Engineer: The target is large ribosomal subunit protein uL23 from Leuconostoc mesenteroides subsp. mesenteroides.

Target sequence: MDARDIIRRPIITEASMAQTERKRYVFEVDTRATKPEIKKAIEEIFEVKVSGLNTANVRGKKKRQGRYVGYTRKLKKATVTLSKDSKDIQIFNEG

Starting minibinder: SIEEKAMRQVEKLIRKKKKDPIVLWLKLAFVMPYIPFGSKKYVRRLIKALRKLSIDDLKYLIDEFEEYDQKFAKKFVRVLERVLREKQ

The two are predicted to dock like this:
């Protein structure tokens, strides 16, 4: 499975953004993706080193279609911890 | 300030965009929440940077950021749409 198919999107919330200070990043990933596949995908896309990885299956995103409110498919959240020696994903570097 | 650092990062990410807009989008998602969309100064800087993106890149970013429910994303999409209209 291609890295771009594994990593669906960043999860951006007040809680997830707070974790970025400690080099932790939360992504929505393909539900079929394994921890080794997710680790490899993040490392390839962002050119970083992953030291830790936790996954959780969660309820899908709320969707509005006309007057209906429903839920999309279940999603998998991946919380990625970068190695201390790795460059960061949230790059506030000055060149 | 965190806002100035975020804006410099946005400018850098857009300037250094080399390949797949997916990487630009994924990196911007972690930076855009810090952009002060209420500041005319920063919005003008953001617009200036976004003008360097192609029509296709702008459309791609709009599609992706529309999936977020957060205020920062709605505001960013409005700015993206404004820049897109200028190019069309």
């Amino acid at each position: 499975m291609d890295a771009r198919d594994i990593i669906r999107r960043p999860i951006i919330t007040e809680a997830s953004m707070a974790q970025t200070e400690r080099k932790r990043y939360v992504f929505e990933v393909d539900t079929r993706a394994t921890k080794p596949e997710i680790k490899k995908a993040i490392e390839e896309i962002f050119e970083v080193k992953v030291s830790g990885l936790n996954t959780a299956n969660v309820r899908g995103k709320k969707k509005r279609q006309g007057r209906y409110v429903g839920y999309t498919r279940k999603l998998k959240k991946a919380t990625v911890t970068l190695s201390k020696d790795s460059k960061d994903i949230q790059i506030f570097n000055e060149g | 300030s965190i806002e100035e650092k975020a804006m410099r990062q946005v400018e850098k990410l857009i300037r250094k965009k080399k390949k797949d807009p997916i990487v630009l989008w994924l990196k911007l998602a972690f930076v855009m929440p810090y952009i002060p969309f209420g500041s005319k100064k920063y919005v003008r800087r953001l617009i200036k940077a976004l003008r360097k993106l192609s029509i296709d890149d702008l459309k791609y970013l709009i599609d992706e950021f529309e999936e977020y429910d957060q205020k920062f994303a709605k505001k960013f999409v409005r700015v993206l749409e404004r820049v897109l209209r200028e190019k069309q």

Analyst: All structures and binding outcomes here are computed, not measured.

Engineer: Binder R8, in helix 1, forms a salt bridge with target E94. In helix 2, K27 touches target F46, and Y34 touches target M17 and F92. Is binding worse or better with R8L/K27P/Y34F?

Analyst: Much worse, with no reliable pose predicted. Proline may disrupt helix 2, and leucine cannot form the salt bridge.

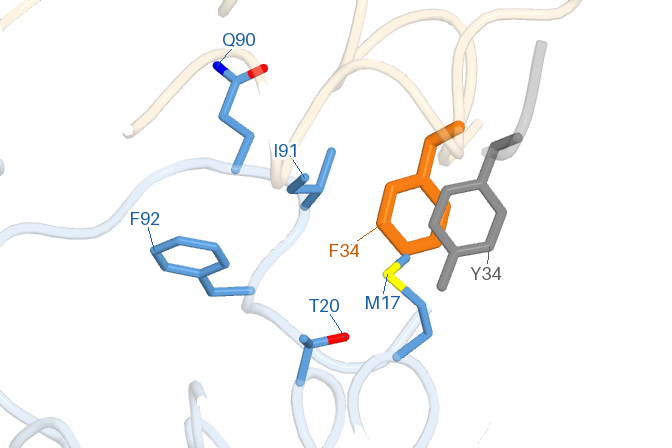
Y34F near target M17 and F92, with old side chains gray, new ones orange and target residues blue. The close-ups each come from a single predicted structure, whose polar contacts are dashed; a bond that most other predictions lack is treated as absent in the text.

Engineer: Binder K12, in helix 1, hydrogen-bonds to target N93. In helix 2, W25 touches target R9 and P10, and L26 touches target P10, I45 and F46. Could K12R/W25F/L26F give a tighter hold?

Analyst: Yes, a tighter predicted hold, making this the best design so far. Binder R12 has no lasting contact, F25 keeps the same partners, and F26 adds target I7 and R8. The rings may suit this largely nonpolar patch, though no replacement is isolated.

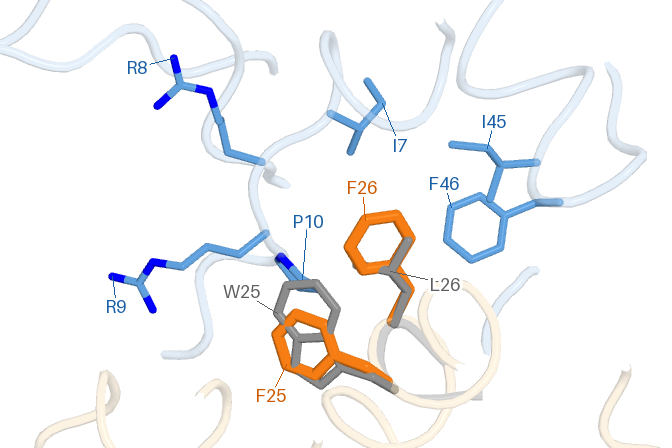
L26F and W25F beside target R9, P10, I45 and F46.

Engineer: Binder Q9 now touches target F92. F30, in helix 2, nestles among target P10, I12, Y25, F27 and I89. Binder loop residue Y68 touches target R9, P10 and I12. Is Q9V/F30W/Y68W a help, a hindrance or neither?

Analyst: A large predicted hindrance. Most packing survives, but binder F30's backbone hydrogen bond to target Q90 disappears, as does Y68's bond to the target P10 backbone. The bulkier rings may fit poorly.

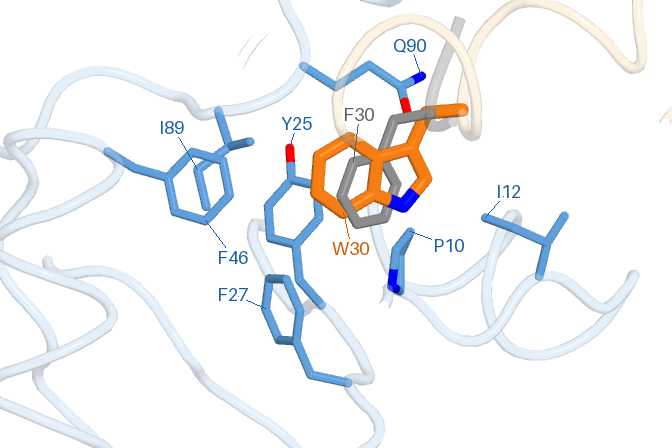
F30W among target P10, I12, Y25 and F27.

Engineer: Binder A29, in helix 2, lies against target P10 and I12. Binder Y68 and its loop neighbor Q70 hydrogen-bond to those residues' backbones, respectively. Does binding get worse or better with A29L/Y68V/Q70K?

Analyst: Far worse, most likely, and no convincing pose emerges. Valine lacks tyrosine's reach and hydroxyl, while leucine may crowd the space alanine occupies.

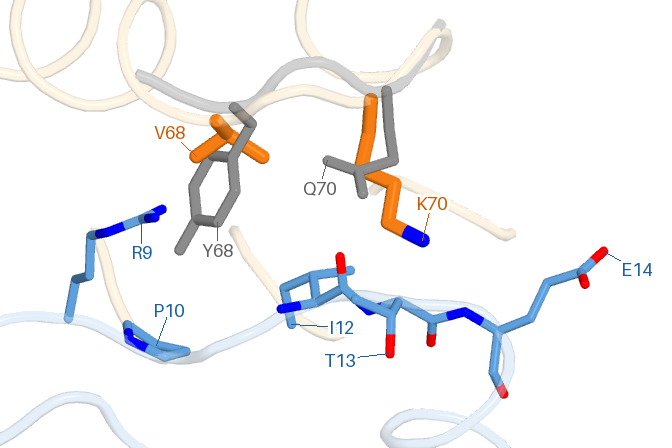
Q70K and Y68V near target P10 and I12, overlaid on the earlier design's pose.

Engineer: Binder I2, in helix 1, touches target F92. F26 covers the target's I7/P10/F46 patch, and P33, in helix 2, grazes target I12 and M17. Is I2L/F26M/P33I likely to gain or lose affinity?

Analyst: Likely neither, so the best design so far stays. Binder L2 keeps its partner, M26 covers much the same patch, and I33 packs against target I12 and M17. Flexible, nonpolar methionine seems an adequate substitute for the ring.

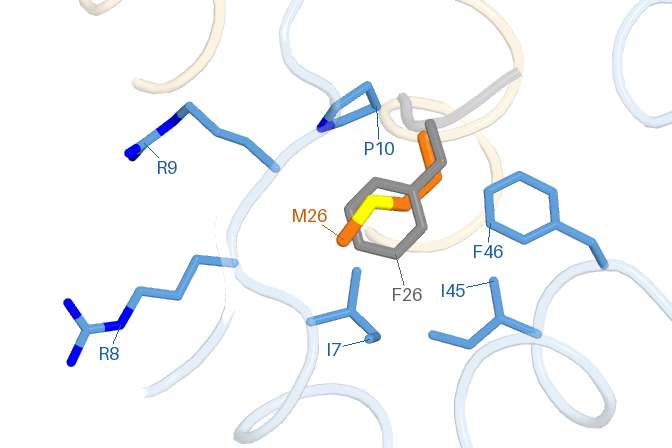
F26M beside target I7, P10, I45 and F46.

Engineer: Binder F26 and A29 both touch target P10, while F72, in helix 5, touches target I12. Does F26Y/A29I/F72I make the binder less effective?

Analyst: Yes, much less effective in the prediction. Binder Y26 hydrogen-bonds to the backbones of target R4 and I7 but leaves P10. Binder I29 keeps its partners, I72 loses steady contact, and F30's bond to target Q90 goes. The new hydrogen bonds apparently cannot offset the altered packing.

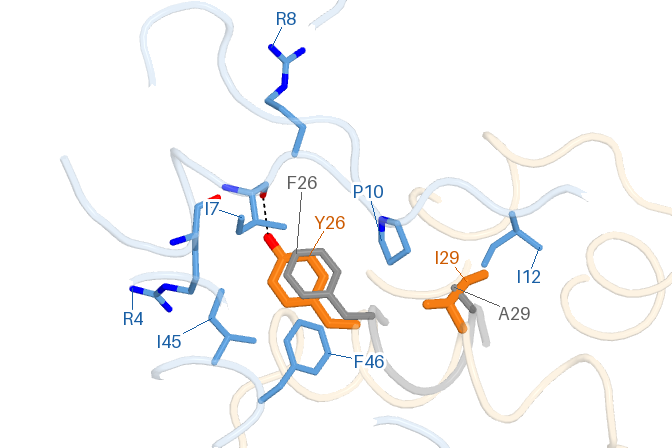
F26Y and A29I near target R4, I7, P10 and I12.

Engineer: Binder I2 rests on target F92, and both F26 and K27 on target F46. Is binding worse or better with I2V/F26D/K27Q?

Analyst: Predicted to be far worse, without a dependable pose. Aspartate puts a charge against a nonpolar patch, a plausible cause, though the other replacements may contribute.

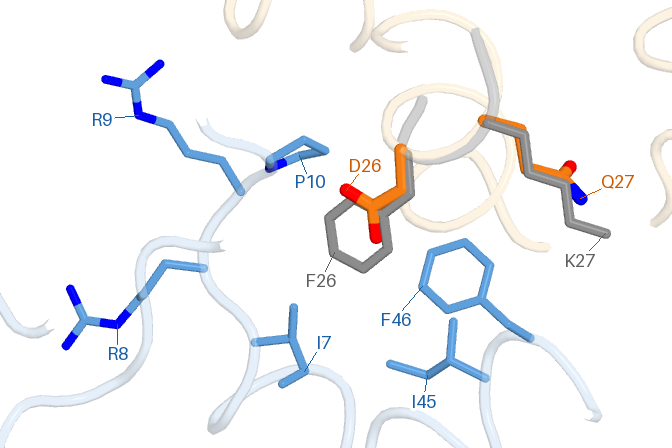
F26D and K27Q near target I45 and F46, overlaid on the earlier design's pose.

Engineer: Binder I2 touches target F92, F72 touches target I12, and the binder's loop residue K17 has no regular partner. Could I2M/K17N/F72W tighten the hold?

Analyst: Yes, the modelled hold is tighter, and this becomes the best design so far. Binder M2 and W72 keep the same partners, and N17 still has none. Binder F30 gains target F46, while Q9 and F26 lose some packing. These contacts don't clearly explain the gain.

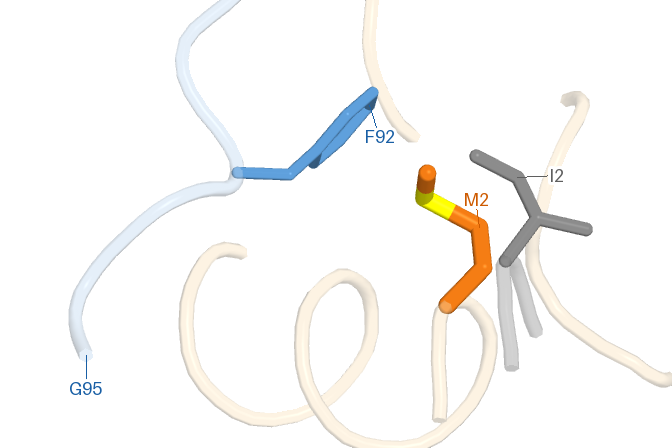
I2M beside target F92 and G95.

Engineer: In binder helix 1, K5 touches target F92 and hydrogen-bonds to N93, while Q9 brushes target I91. Binder F30 fills the pocket by target Y25 and F27. What is your verdict on K5I/Q9M/F30S?

Analyst: A major predicted hindrance, leaving the pose uncertain. Small, polar serine probably leaves the pocket empty, and isoleucine cannot offer lysine's hydrogen bond.

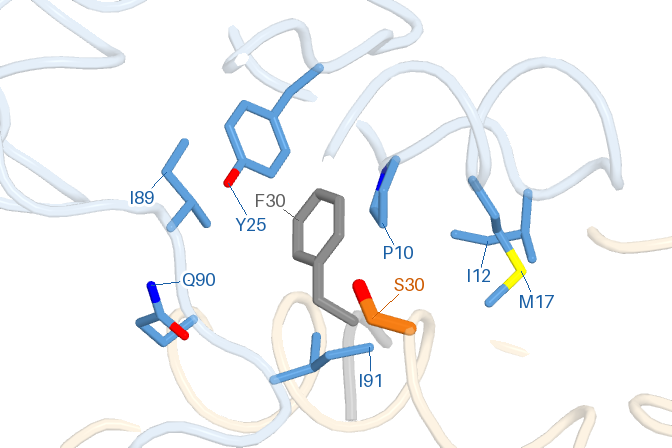
F30S near target P10, I12, Y25 and I89.

Engineer: Binder E67, in helix 4, skims target R9. Y68 touches target R9 and I12 and bonds to P10, while W72 rests on target I12. Does binding get worse or better with E67K/Y68Q/W72Y?

Analyst: Much worse, most likely. Binder Y72 still touches target I12, but K67 and Q68 make only glancing contact. The binder loop also loses Q70's bond to target I12 and D69's salt bridge with target K61, suggesting that Y68 may steady it.

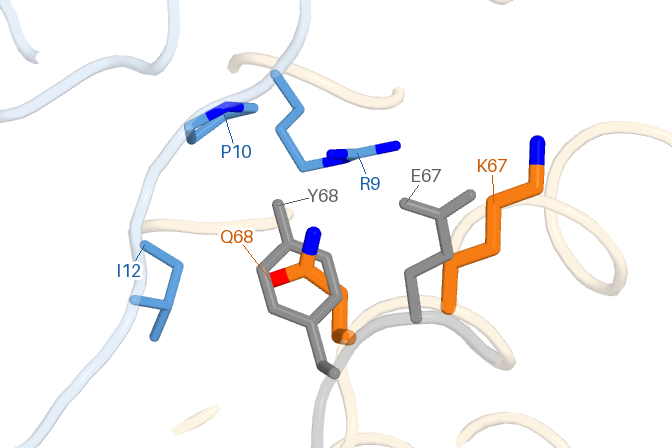
Y68Q and E67K beside target R9, P10 and I12.

Engineer: Binder R12 only brushes target E94, while F30 and Y68 both pack against target I12. Is R12D/F30L/Y68N likely to gain or lose affinity?

Analyst: Likely to lose a great deal, and no trustworthy pose appears. Removing both aromatic rings probably leaves that part of the target poorly covered.

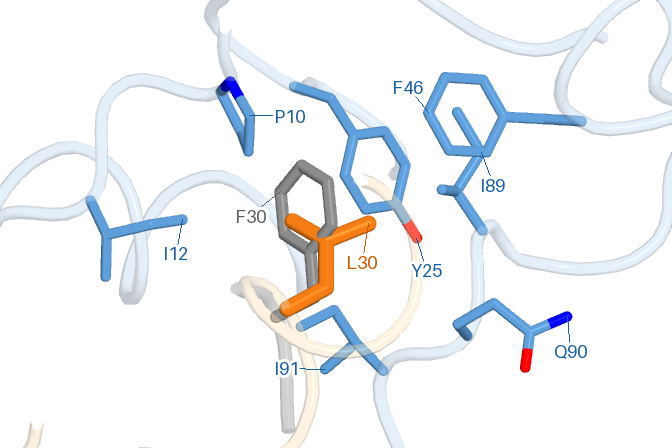
F30L among target P10, I12, Y25 and F46.

Engineer: Binder F25 lies on target R9 and P10, and Y68 and Q70 bond to the target backbone nearby. Does F25L/Y68G/Q70K make the binder less effective?

Analyst: Yes, far less effective by prediction, with no settled pose. Glycine removes tyrosine's ring and hydroxyl and may loosen the loop, though the blame cannot be divided.

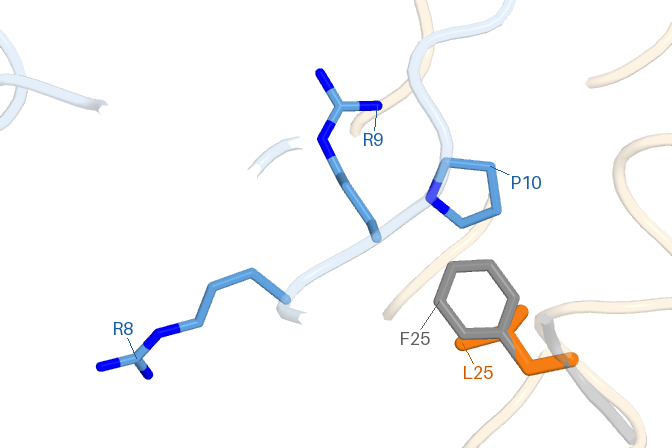
F25L near target R8, R9 and P10, overlaid on the earlier design's pose.

Engineer: Binder M2 touches target F92. In helix 2, I22 touches target R4, and F26 spans target I7 through P10 plus F46. Is binding worse or better with M2I/I22T/F26L?

Analyst: Neither; predicted binding is about unchanged, so nothing carries forward. Binder I2 and T22 keep their partners, while L26 trades target R8 and F46 for I45. Binder F30's bond to target Q90 disappears, so that bond alone seems dispensable.

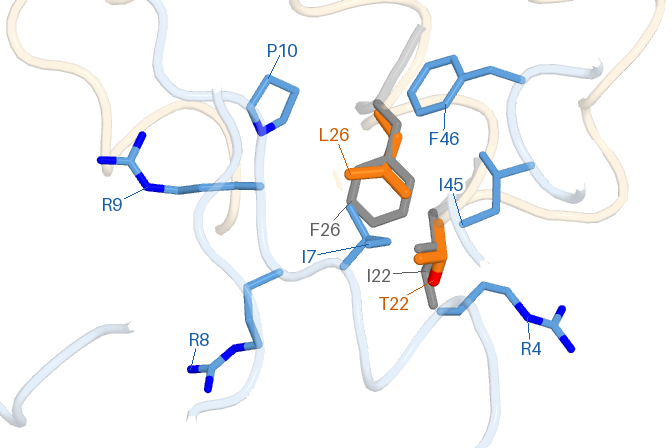
F26L and I22T near target R4, I7, P10 and I45.

Engineer: Binder loop residue D20 forms a salt bridge with target R4, F25 covers target R9 and P10, and V31, in helix 2, touches target F92. Could D20L/F25E/V31F give a tighter hold?

Analyst: No, a much looser predicted hold and no credible pose. The charge pairing is removed, glutamate probably covers proline poorly, and phenylalanine may be too large at 31.

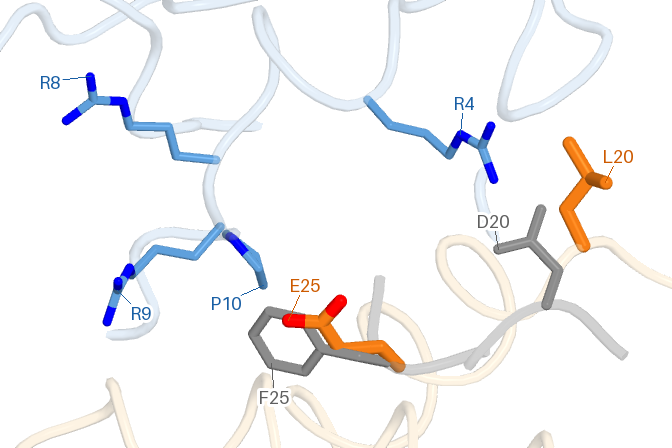
F25E and D20L near target R4, R9 and P10.

Engineer: Binder F25 touches target R9 and P10, F30 occupies its pocket, and D69 pairs with target K61. Does F25M/F30W/D69S help or hinder?

Analyst: It is predicted to hinder. Binder M25 keeps only target P10, and S69 loses the salt bridge. W30 retains the packing but again lacks the bond to target Q90. Several small losses may add up.

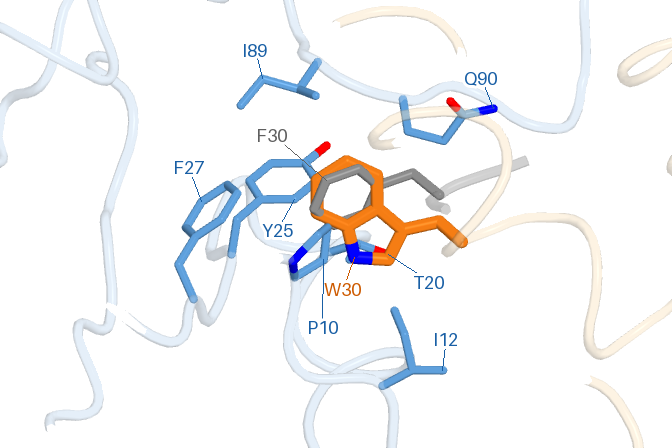
F30W among target P10, Y25, F27 and Q90.

Engineer: Binder F26 covers target I7 through P10 plus F46, W72 touches target I12, and Y60, in helix 4, has no stable partner. Does binding get worse or better with F26L/Y60F/W72F?

Analyst: Most likely neither, so the best design so far stands. Binder L26 touches only target I7 and I45, F72 keeps target I12, and F60 stays uninvolved. Reverting 26 and 72 costs little here, so neither clearly explains the earlier gains.

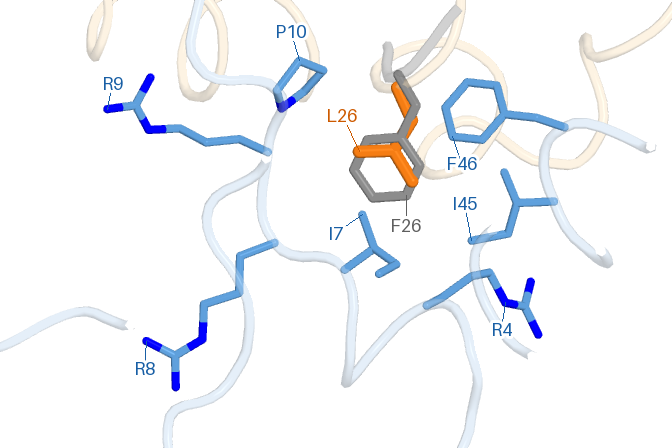
F26L near target I7, P10, I45 and F46.

Engineer: Which design is best overall?

Analyst: The one carrying I2M/K12R/K17N/W25F/L26F/F72W, predicted to bind far better than the start.

Final sequence: SMEEKAMRQVERLIRKNKKDPIVLFFKLAFVMPYIPFGSKKYVRRLIKALRKLSIDDLKYLIDEFEEYDQKWAKKFVRVLERVLREKQ

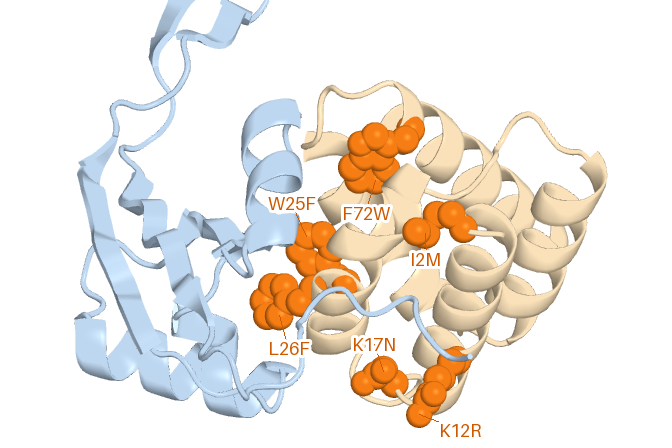
The final complex, with the target pale blue, the binder pale orange and side chains that differ from the start as orange spheres.

Engineer: What does this target want from a binder?

Analyst: The predictions favor nonpolar coverage of target P10, I12 and their surroundings. Binder F30 fills the central pocket, while Y68 combines packing with a hydrogen bond to the target backbone. Every variant replacing either fares worse, though always alongside other replacements.

They also favor phenylalanine at binder 25, small alanine at 29, phenylalanine, leucine or methionine at 26, and phenylalanine or tryptophan at 72. Binder 2 accepts methionine, isoleucine or leucine against target F92. Around the edge, the favored designs keep binder D20 and D69 paired with target R4 and K61, and binder Q70 bonded to the target I12 backbone.

The predictions argue against acidic residues at binder 25 or 26, proline at 27, extra bulk at 29, and resizing the ring at 30 or 68.